Nanobody variants against bacterial translation initiation factor IF-1

The target, IF-1: MAKEEPITVQAVVKEALPNAMFRVELENGHQILAHISGKMRMNYIRITPGDTITVEMSPYDLTRCRIVFRGEPRRKPGDPAGGGRPRPRRR

The starting nanobody binder, numbered sequentially along its chain: QLQLVESGGGLVQAGGSMRLSCAASGTIISYVMGWHRQAPGKQRELVAKIFAQFIYYDDSVKGRFTISRDNTKNTVYLQMNSLKVEDTAVYYCAAISTGIDRRTYWGQGTQVTVSS

A model of the two together, with the target as the first chain:
Amino acid sequence: MAKEEPITVQAVVKEALPNAMFRVELENGHQILAHISGKMRMNYIRITPGDTITVEMSPYDLTRCRIVFRGEPRRKPGDPAGGGRPRPRRR
Amino acid sequence: QLQLVESGGGLVQAGGSMRLSCAASGTIISYVMGWHRQAPGKQRELVAKIFAQFIYYDDSVKGRFTISRDNTKNTVYLQMNSLKVEDTAVYYCAAISTGIDRRTYWGQGTQVTVSS
């Protein structure tokens, strides 16, 4: 039974904000600000409105979450996947 | 801004149960909702908080208290079971914005008194 561990959930990006922050929507319409993980930033992963992403929520701060993947949550390491559904390119 | 009004407090014997309600003046869907309490001579302390499916309790109340919310009624509840004298305090509802400002709104509190 998990207790203090972070939990990952699916979210949809609603808006890009300054300083690599995003407004994201969880299930049932709940919105929260998210920041991208350092790993994604170092790998230049682009996040745009409409993207499906996986976020990590810490029990110590429920006002923010961290974007850890572009795509739906993954259960185990496996085949290298590009993440969630394809995104149309802007421009 | 968001206004919060607590209700449901009162006098109860140890071992008893009580349910607190917190009615908000607007939508609570994108707020972290919580209950805090302040006993005489002590600092206000977190009791429980909820956002979406995420719920956390202070160790002193785990298994005895249950926080819940009804977003359609803009109301948050605290069900308190197996009450102890040390649960005696003023209980405050809090809402913390999940937006950039992280502004916190507080209710005026409701007294809970647990007698032995």

All structures and binding effects here are computed rather than measured.

1. The first variant changes F to W at position 51, in the binder's CDR2 loop, where F51 rests against target H30, I32, M57 and L62. Compared with the starting sequence, which serves as the first working design, its predicted binding is judged far worse. No reliable bound arrangement emerges, possibly because the larger indole ring does not fit among these residues. F51 stays.

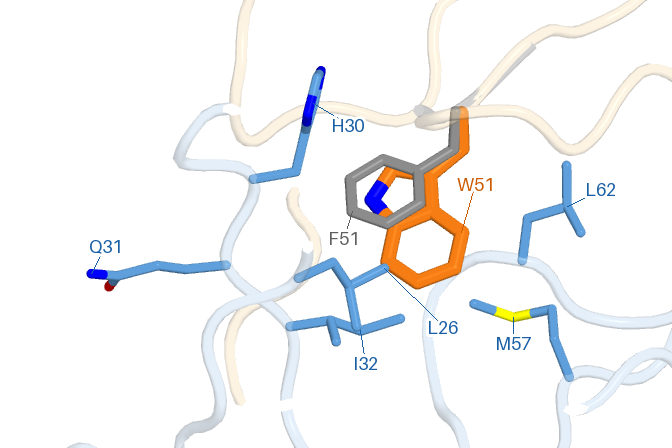
F to W at position 51, laid onto the earlier design's pose near target H30, I32, M57 and L62, with the old side chain gray, the new one orange and target residues blue. The close-ups each come from a single predicted structure, whose polar contacts are dashed; some don't hold up in repeat predictions, and the text doesn't count them.

2. This variant combines I to D at position 29 in CDR1 with Y to V at position 56 in CDR2. I29 lies against target G29 and H30, and Y56 against target P59. The modelled association is stronger than in the working design, and both mutations are carried forward. D29 makes a backbone hydrogen bond to target H30, V56 still touches P59, and binder F51 now reaches target L26. A small nonpolar side chain seems sufficient beside the proline, but neither mutation can be credited alone.

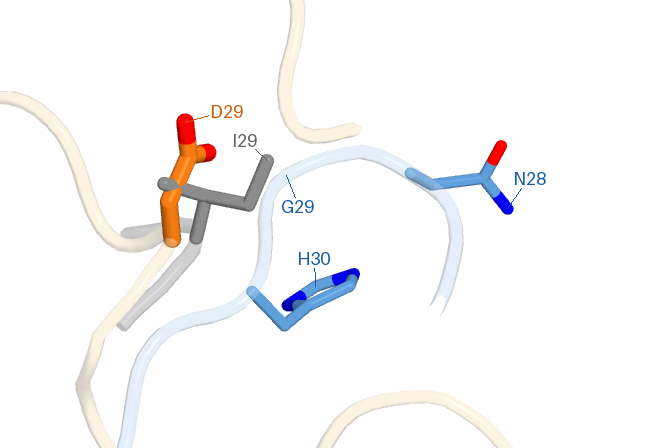
I to D at position 29, with target N28, G29 and H30.

3. In CDR3, R to Y at position 102 replaces an arginine that forms a salt bridge with target D61 and lies against target R64 despite their like charges. Owing to this mutation, the complex is predicted to weaken greatly. Y102 touches and hydrogen bonds to R64, but the salt bridge is gone, as is the backbone hydrogen bond from binder I100 to R64. Pairing with D61 probably outweighs the nearby repulsion. R102 is kept.

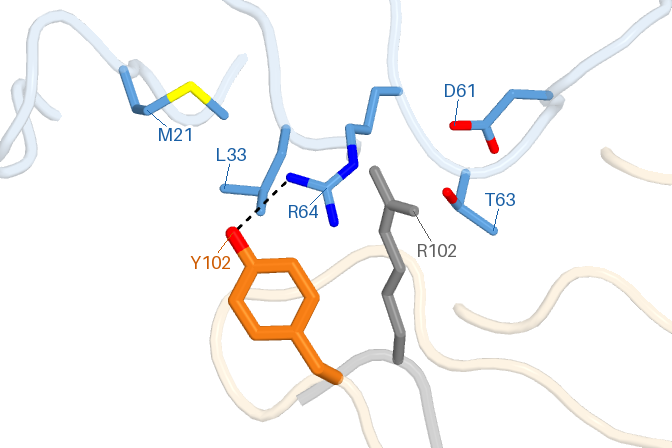
R to Y at position 102, with target D61, T63 and R64.

4. The next variant has F to Y at position 51 and A to T at position 52. F51 contacts target L26, H30, I32, M57 and L62, and A52 also touches H30. If the binder takes on both, its engagement with the target is expected to be severely impaired. The model finds no dependable placement, so new contacts cannot be assigned. Added bulk and polarity may be hard to accommodate here, and neither mutation is kept.

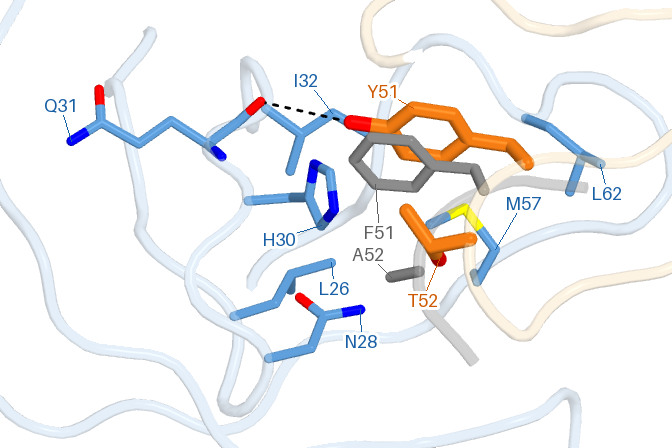
F to Y at position 51 and A to T at position 52, with target L26, H30, I32, M57 and L62.

5. In CDR1, S to N at position 30 replaces a serine that hydrogen bonds to the backbone of target Q31. Against the working design, the prediction is stronger binding. N30 preserves that bond and also rests against Q31, suggesting that the longer amide side chain adds surface contact while still satisfying the backbone. N30 joins the working design.

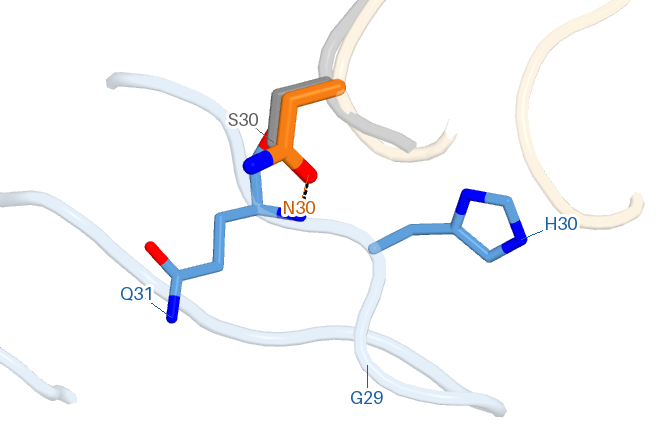
S to N at position 30, with target G29, H30 and Q31.

6. D to I at position 29 restores the starting residue, alongside G to S at position 99 in CDR3. D29 and G99 make backbone hydrogen bonds to target H30 and R64, respectively. Should the binder carry both mutations, its affinity is predicted to rise, and this variant becomes the working design. I29 again lies against target G29 and H30, while S99 keeps the bond to R64. Renewed packing or a less flexible CDR3 could be responsible, but the two effects are not separated.

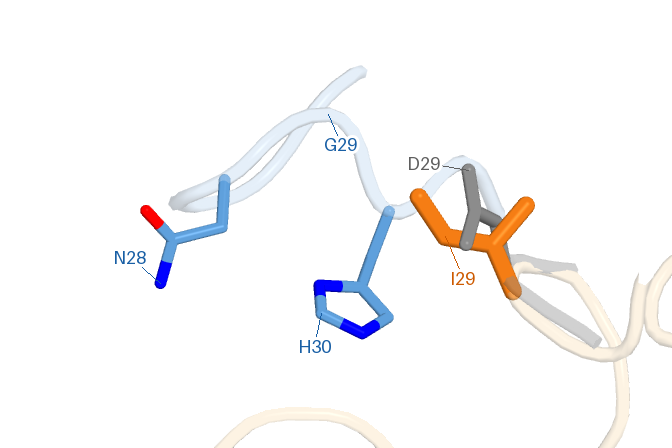
D to I at position 29, with target N28, G29 and H30.

7. S to Y at position 99 is paired with R to E at position 102. Both old residues contact target R64, and R102 also pairs with target D61 and hydrogen bonds to T63. Set beside the working design, the variant is computed to bind worse. Y99 meets target R23 and Q31, E102 forms a salt bridge with R64, and binder T98 gains a backbone bond with target L33. However, positions 99 and 100 lose their backbone bonds to R64, and the links to D61 and T63 disappear. The gains apparently do not cover these losses, and the pair is dropped.

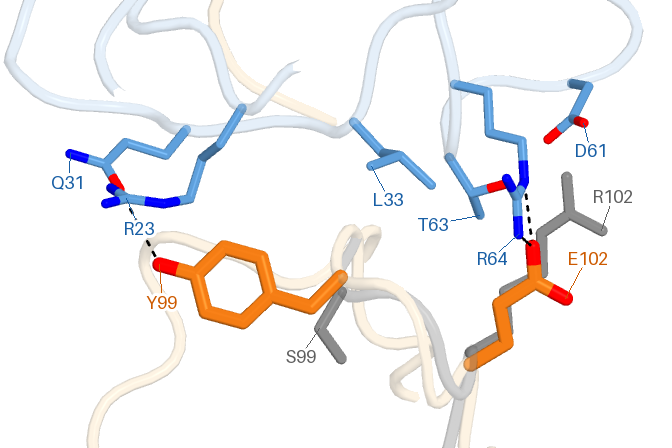
S to Y at position 99 and R to E at position 102, with target R23, Q31, D61 and R64.

8. F to Y at position 51 now appears alone, adding a hydroxyl to the ring that contacts target L26, H30, I32 and L62. In this variant, the predicted hold on the target is far weaker than in the working design. Y51 keeps those neighbors and hydrogen bonds to the backbone of target Q31, while binder N30 loses its packing against Q31. Burying a hydroxyl in largely nonpolar surroundings may cost more than the new bond returns. F51 remains.

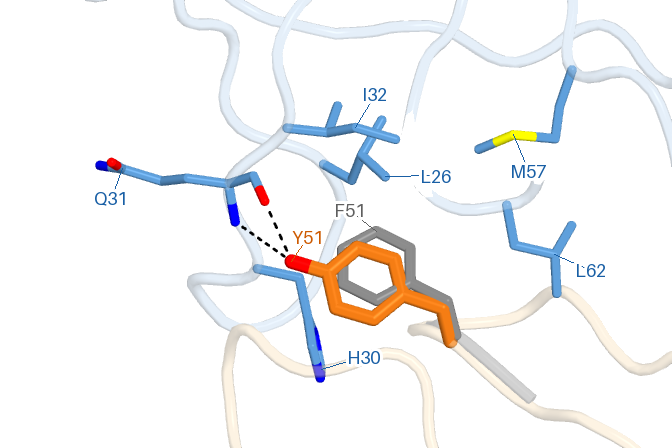
F to Y at position 51, with target L26, H30, Q31, I32 and L62.

9. This CDR2 variant carries F to Y at position 54 and V to F at position 56. F54 covers target I7, V9, M57 and L62, while V56 touches P59 and L62. With these mutations, the modelled complex weakens sharply. Y54 retains the same partners and F56 contacts target P59 and Y60, but binder K49 loses its hydrogen bond to the P59 backbone and its contact with L62. The hydroxyl may suit the nonpolar patch poorly, or the new ring may displace K49. Neither is adopted.

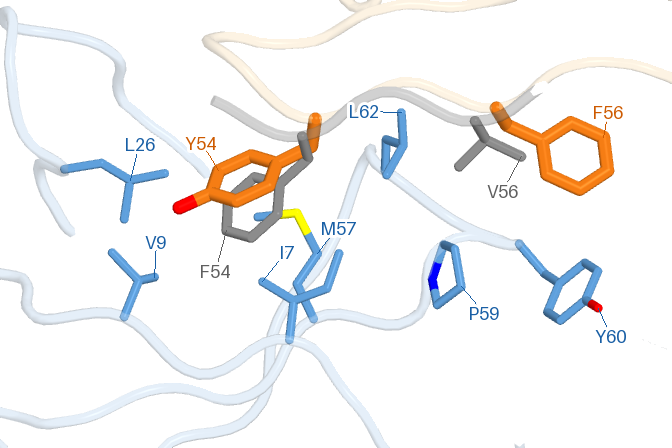
F to Y at position 54 and V to F at position 56, with target I7, V9, M57, P59, Y60 and L62.

10. F to T at position 54 accompanies S to R at position 99. F54 sits on the target's nonpolar patch, and the S99 backbone bonds to target R64. If the binder takes on this pair, engagement is predicted to suffer greatly. T54 reaches only target I7 and L62, and R99 finds no lasting partner. Binder T98 and I100 lose their backbone bonds to R64 and I100 leaves target L33, although T98 gains contacts with L33 and T63. Reduced nonpolar coverage and repulsion from R64 are both plausible causes. The working design stands.

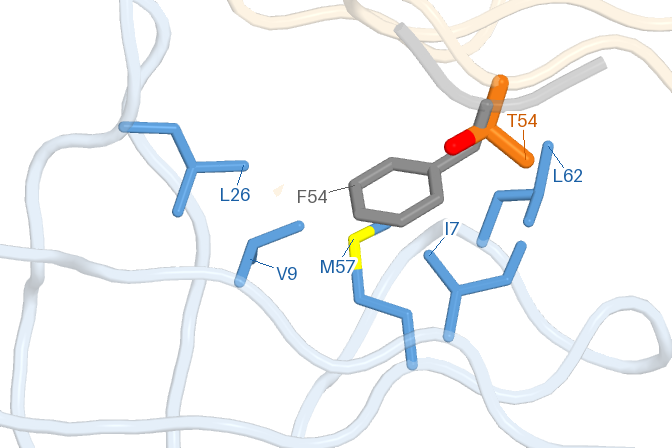
F to T at position 54, with target I7, V9, M57 and L62.

11. A to L at position 52 enlarges a side chain that touches target H30. Relative to the working design, computed binding is far weaker. No credible bound position is found, which suggests that the space beside H30 admits a methyl group but not a branched leucine. A52 is retained.

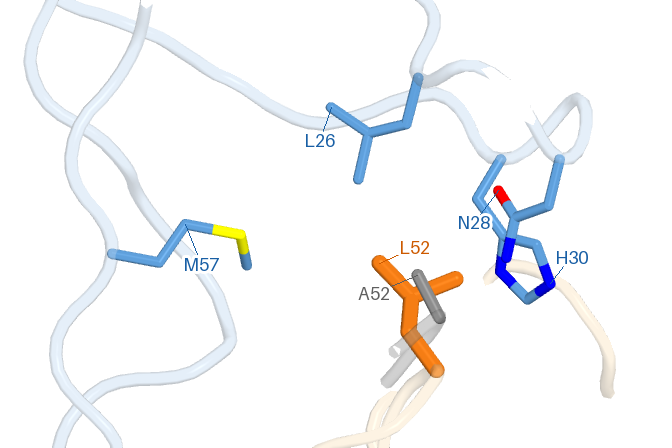
A to L at position 52, with target L26, N28, H30 and M57.

12. F to Y at position 51 is combined with A to S at position 52. Both old residues touch target H30, and F51 also meets L26, I32 and L62. Should the binder carry these mutations, its expected affinity falls steeply. Those contacts persist and Y51 again bonds to the backbone of target Q31, so the contacts do not explain the drop. Since Y51 alone fares poorly, the serine's effect is unknown. Both are set aside.

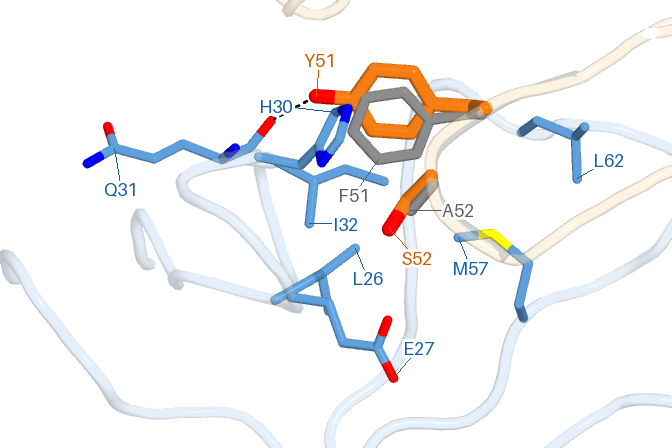
F to Y at position 51 and A to S at position 52, with target L26, H30, Q31, I32 and L62.

13. The next variant has K to W at position 49 and I to W at position 100. K49 bonds to the backbone of target P59 and touches L62, while I100 touches target L33 and makes a backbone bond to R64. Judged against the working design, its predicted binding is far worse. W49 has no stable target contact, and W100 spreads over target L17, P18 and L33 without the R64 bond. Broader packing seems not to replace the lost hydrogen bonds, and neither tryptophan is kept.

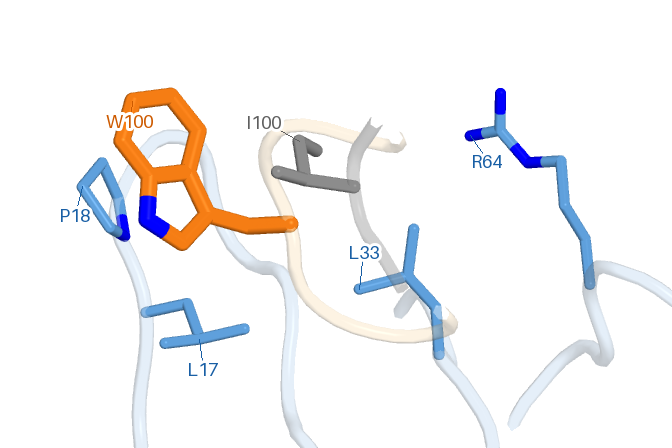
I to W at position 100, with target L17, P18, L33 and R64.

14. F to L at position 51 comes with Q to Y at position 53. F51 contacts target L26, H30, I32 and L62, and Q53 touches target E27. Here the modelled association is much weaker than in the working design. Y53 keeps E27 and adds target V9, but L51 reaches only H30 and L62. Leucine may underfill the site, though a contribution from Y53 cannot be excluded. The pair is not carried forward.

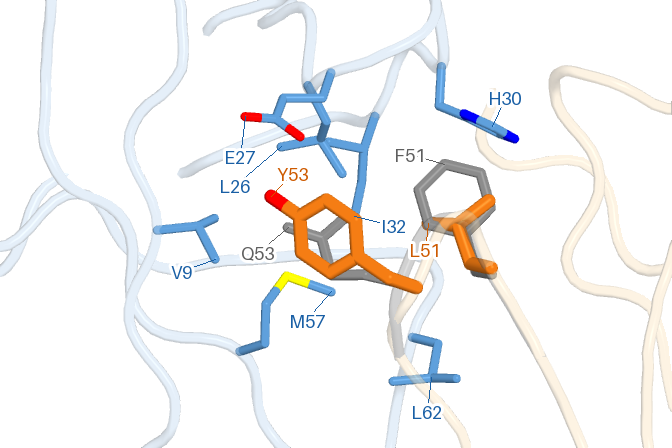
F to L at position 51 and Q to Y at position 53, with target V9, L26, E27, H30, I32 and L62.

15. I to D at position 29 is joined by F to Y at position 54. I29 rests on target G29 and H30, and F54 on target I7, V9, M57 and L62. Owing to the pair, the complex is predicted to weaken. Y54 keeps its neighbors, D29 trades packing for a backbone bond to H30, and binder framework residue N71 loses its own hydrogen bond to H30. Added polarity at either site could be the cost. I29 and F54 stay.

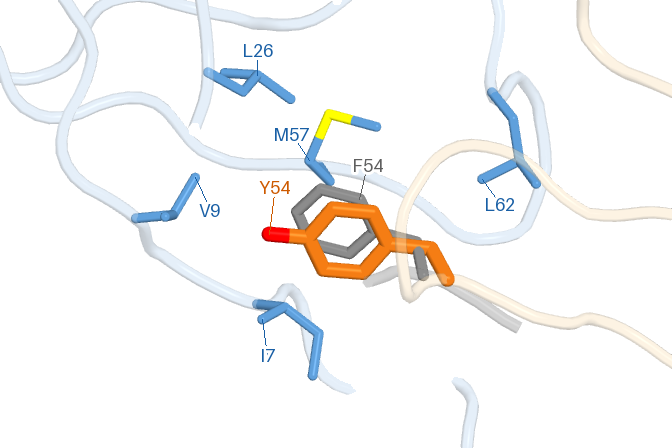
F to Y at position 54, with target I7, V9, M57 and L62.

16. In CDR1, V to W at position 32 replaces a valine that sits against target L62 and T63. If the binder takes on this mutation, its engagement is expected to be badly impaired. The model cannot place the variant with confidence, perhaps because the indole holds the two surfaces apart. V32 is kept.

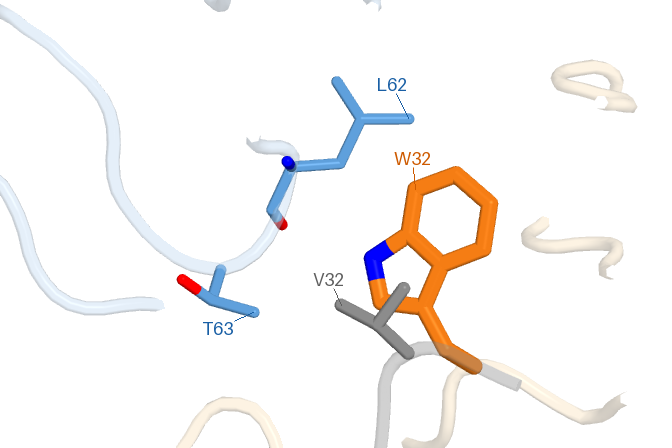
V to W at position 32, with target L62 and T63.

The best design overall is variant 6, which differs from the start by S to N at position 30, Y to V at position 56 and G to S at position 99. It is predicted to bind far better than the start, with a confidently modelled interface.

Its sequence: QLQLVESGGGLVQAGGSMRLSCAASGTIINYVMGWHRQAPGKQRELVAKIFAQFIVYDDSVKGRFTISRDNTKNTVYLQMNSLKVEDTAVYYCAAISTSIDRRTYWGQGTQVTVSS

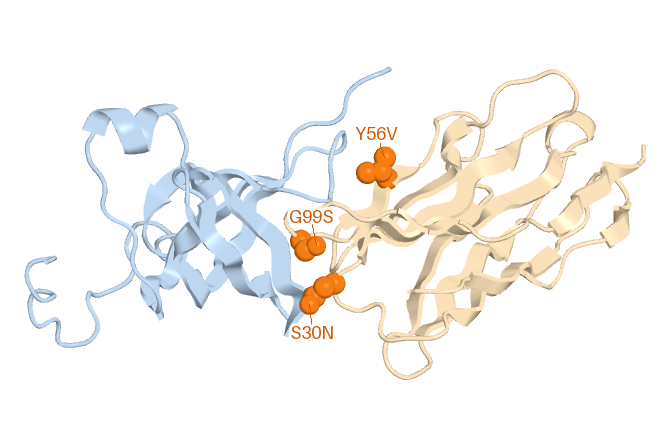
The whole final complex, with the target pale blue, the binder pale orange and side chains that differ from the start as orange spheres.

The predictions favor phenylalanine at binder positions 51 and 54, covering the nonpolar surface of target I7, V9, L26, I32, M57 and L62. The evidence is firmest at 51, since 54 changes only alongside other mutations. They also favor small side chains at 32 and 52, asparagine at 30 against target Q31, and arginine at 102 to pair with target D61. Paired mutations lend more tentative support to binder I29, K49, V56, S99 and I100, and to a CDR3 backbone that stays hydrogen bonded to target R64. The predictions argue against added bulk at 32, 51 or 52, a hydroxyl on the ring at 51, and new contacts gained at the expense of the existing salt bridge or the backbone bonds to R64.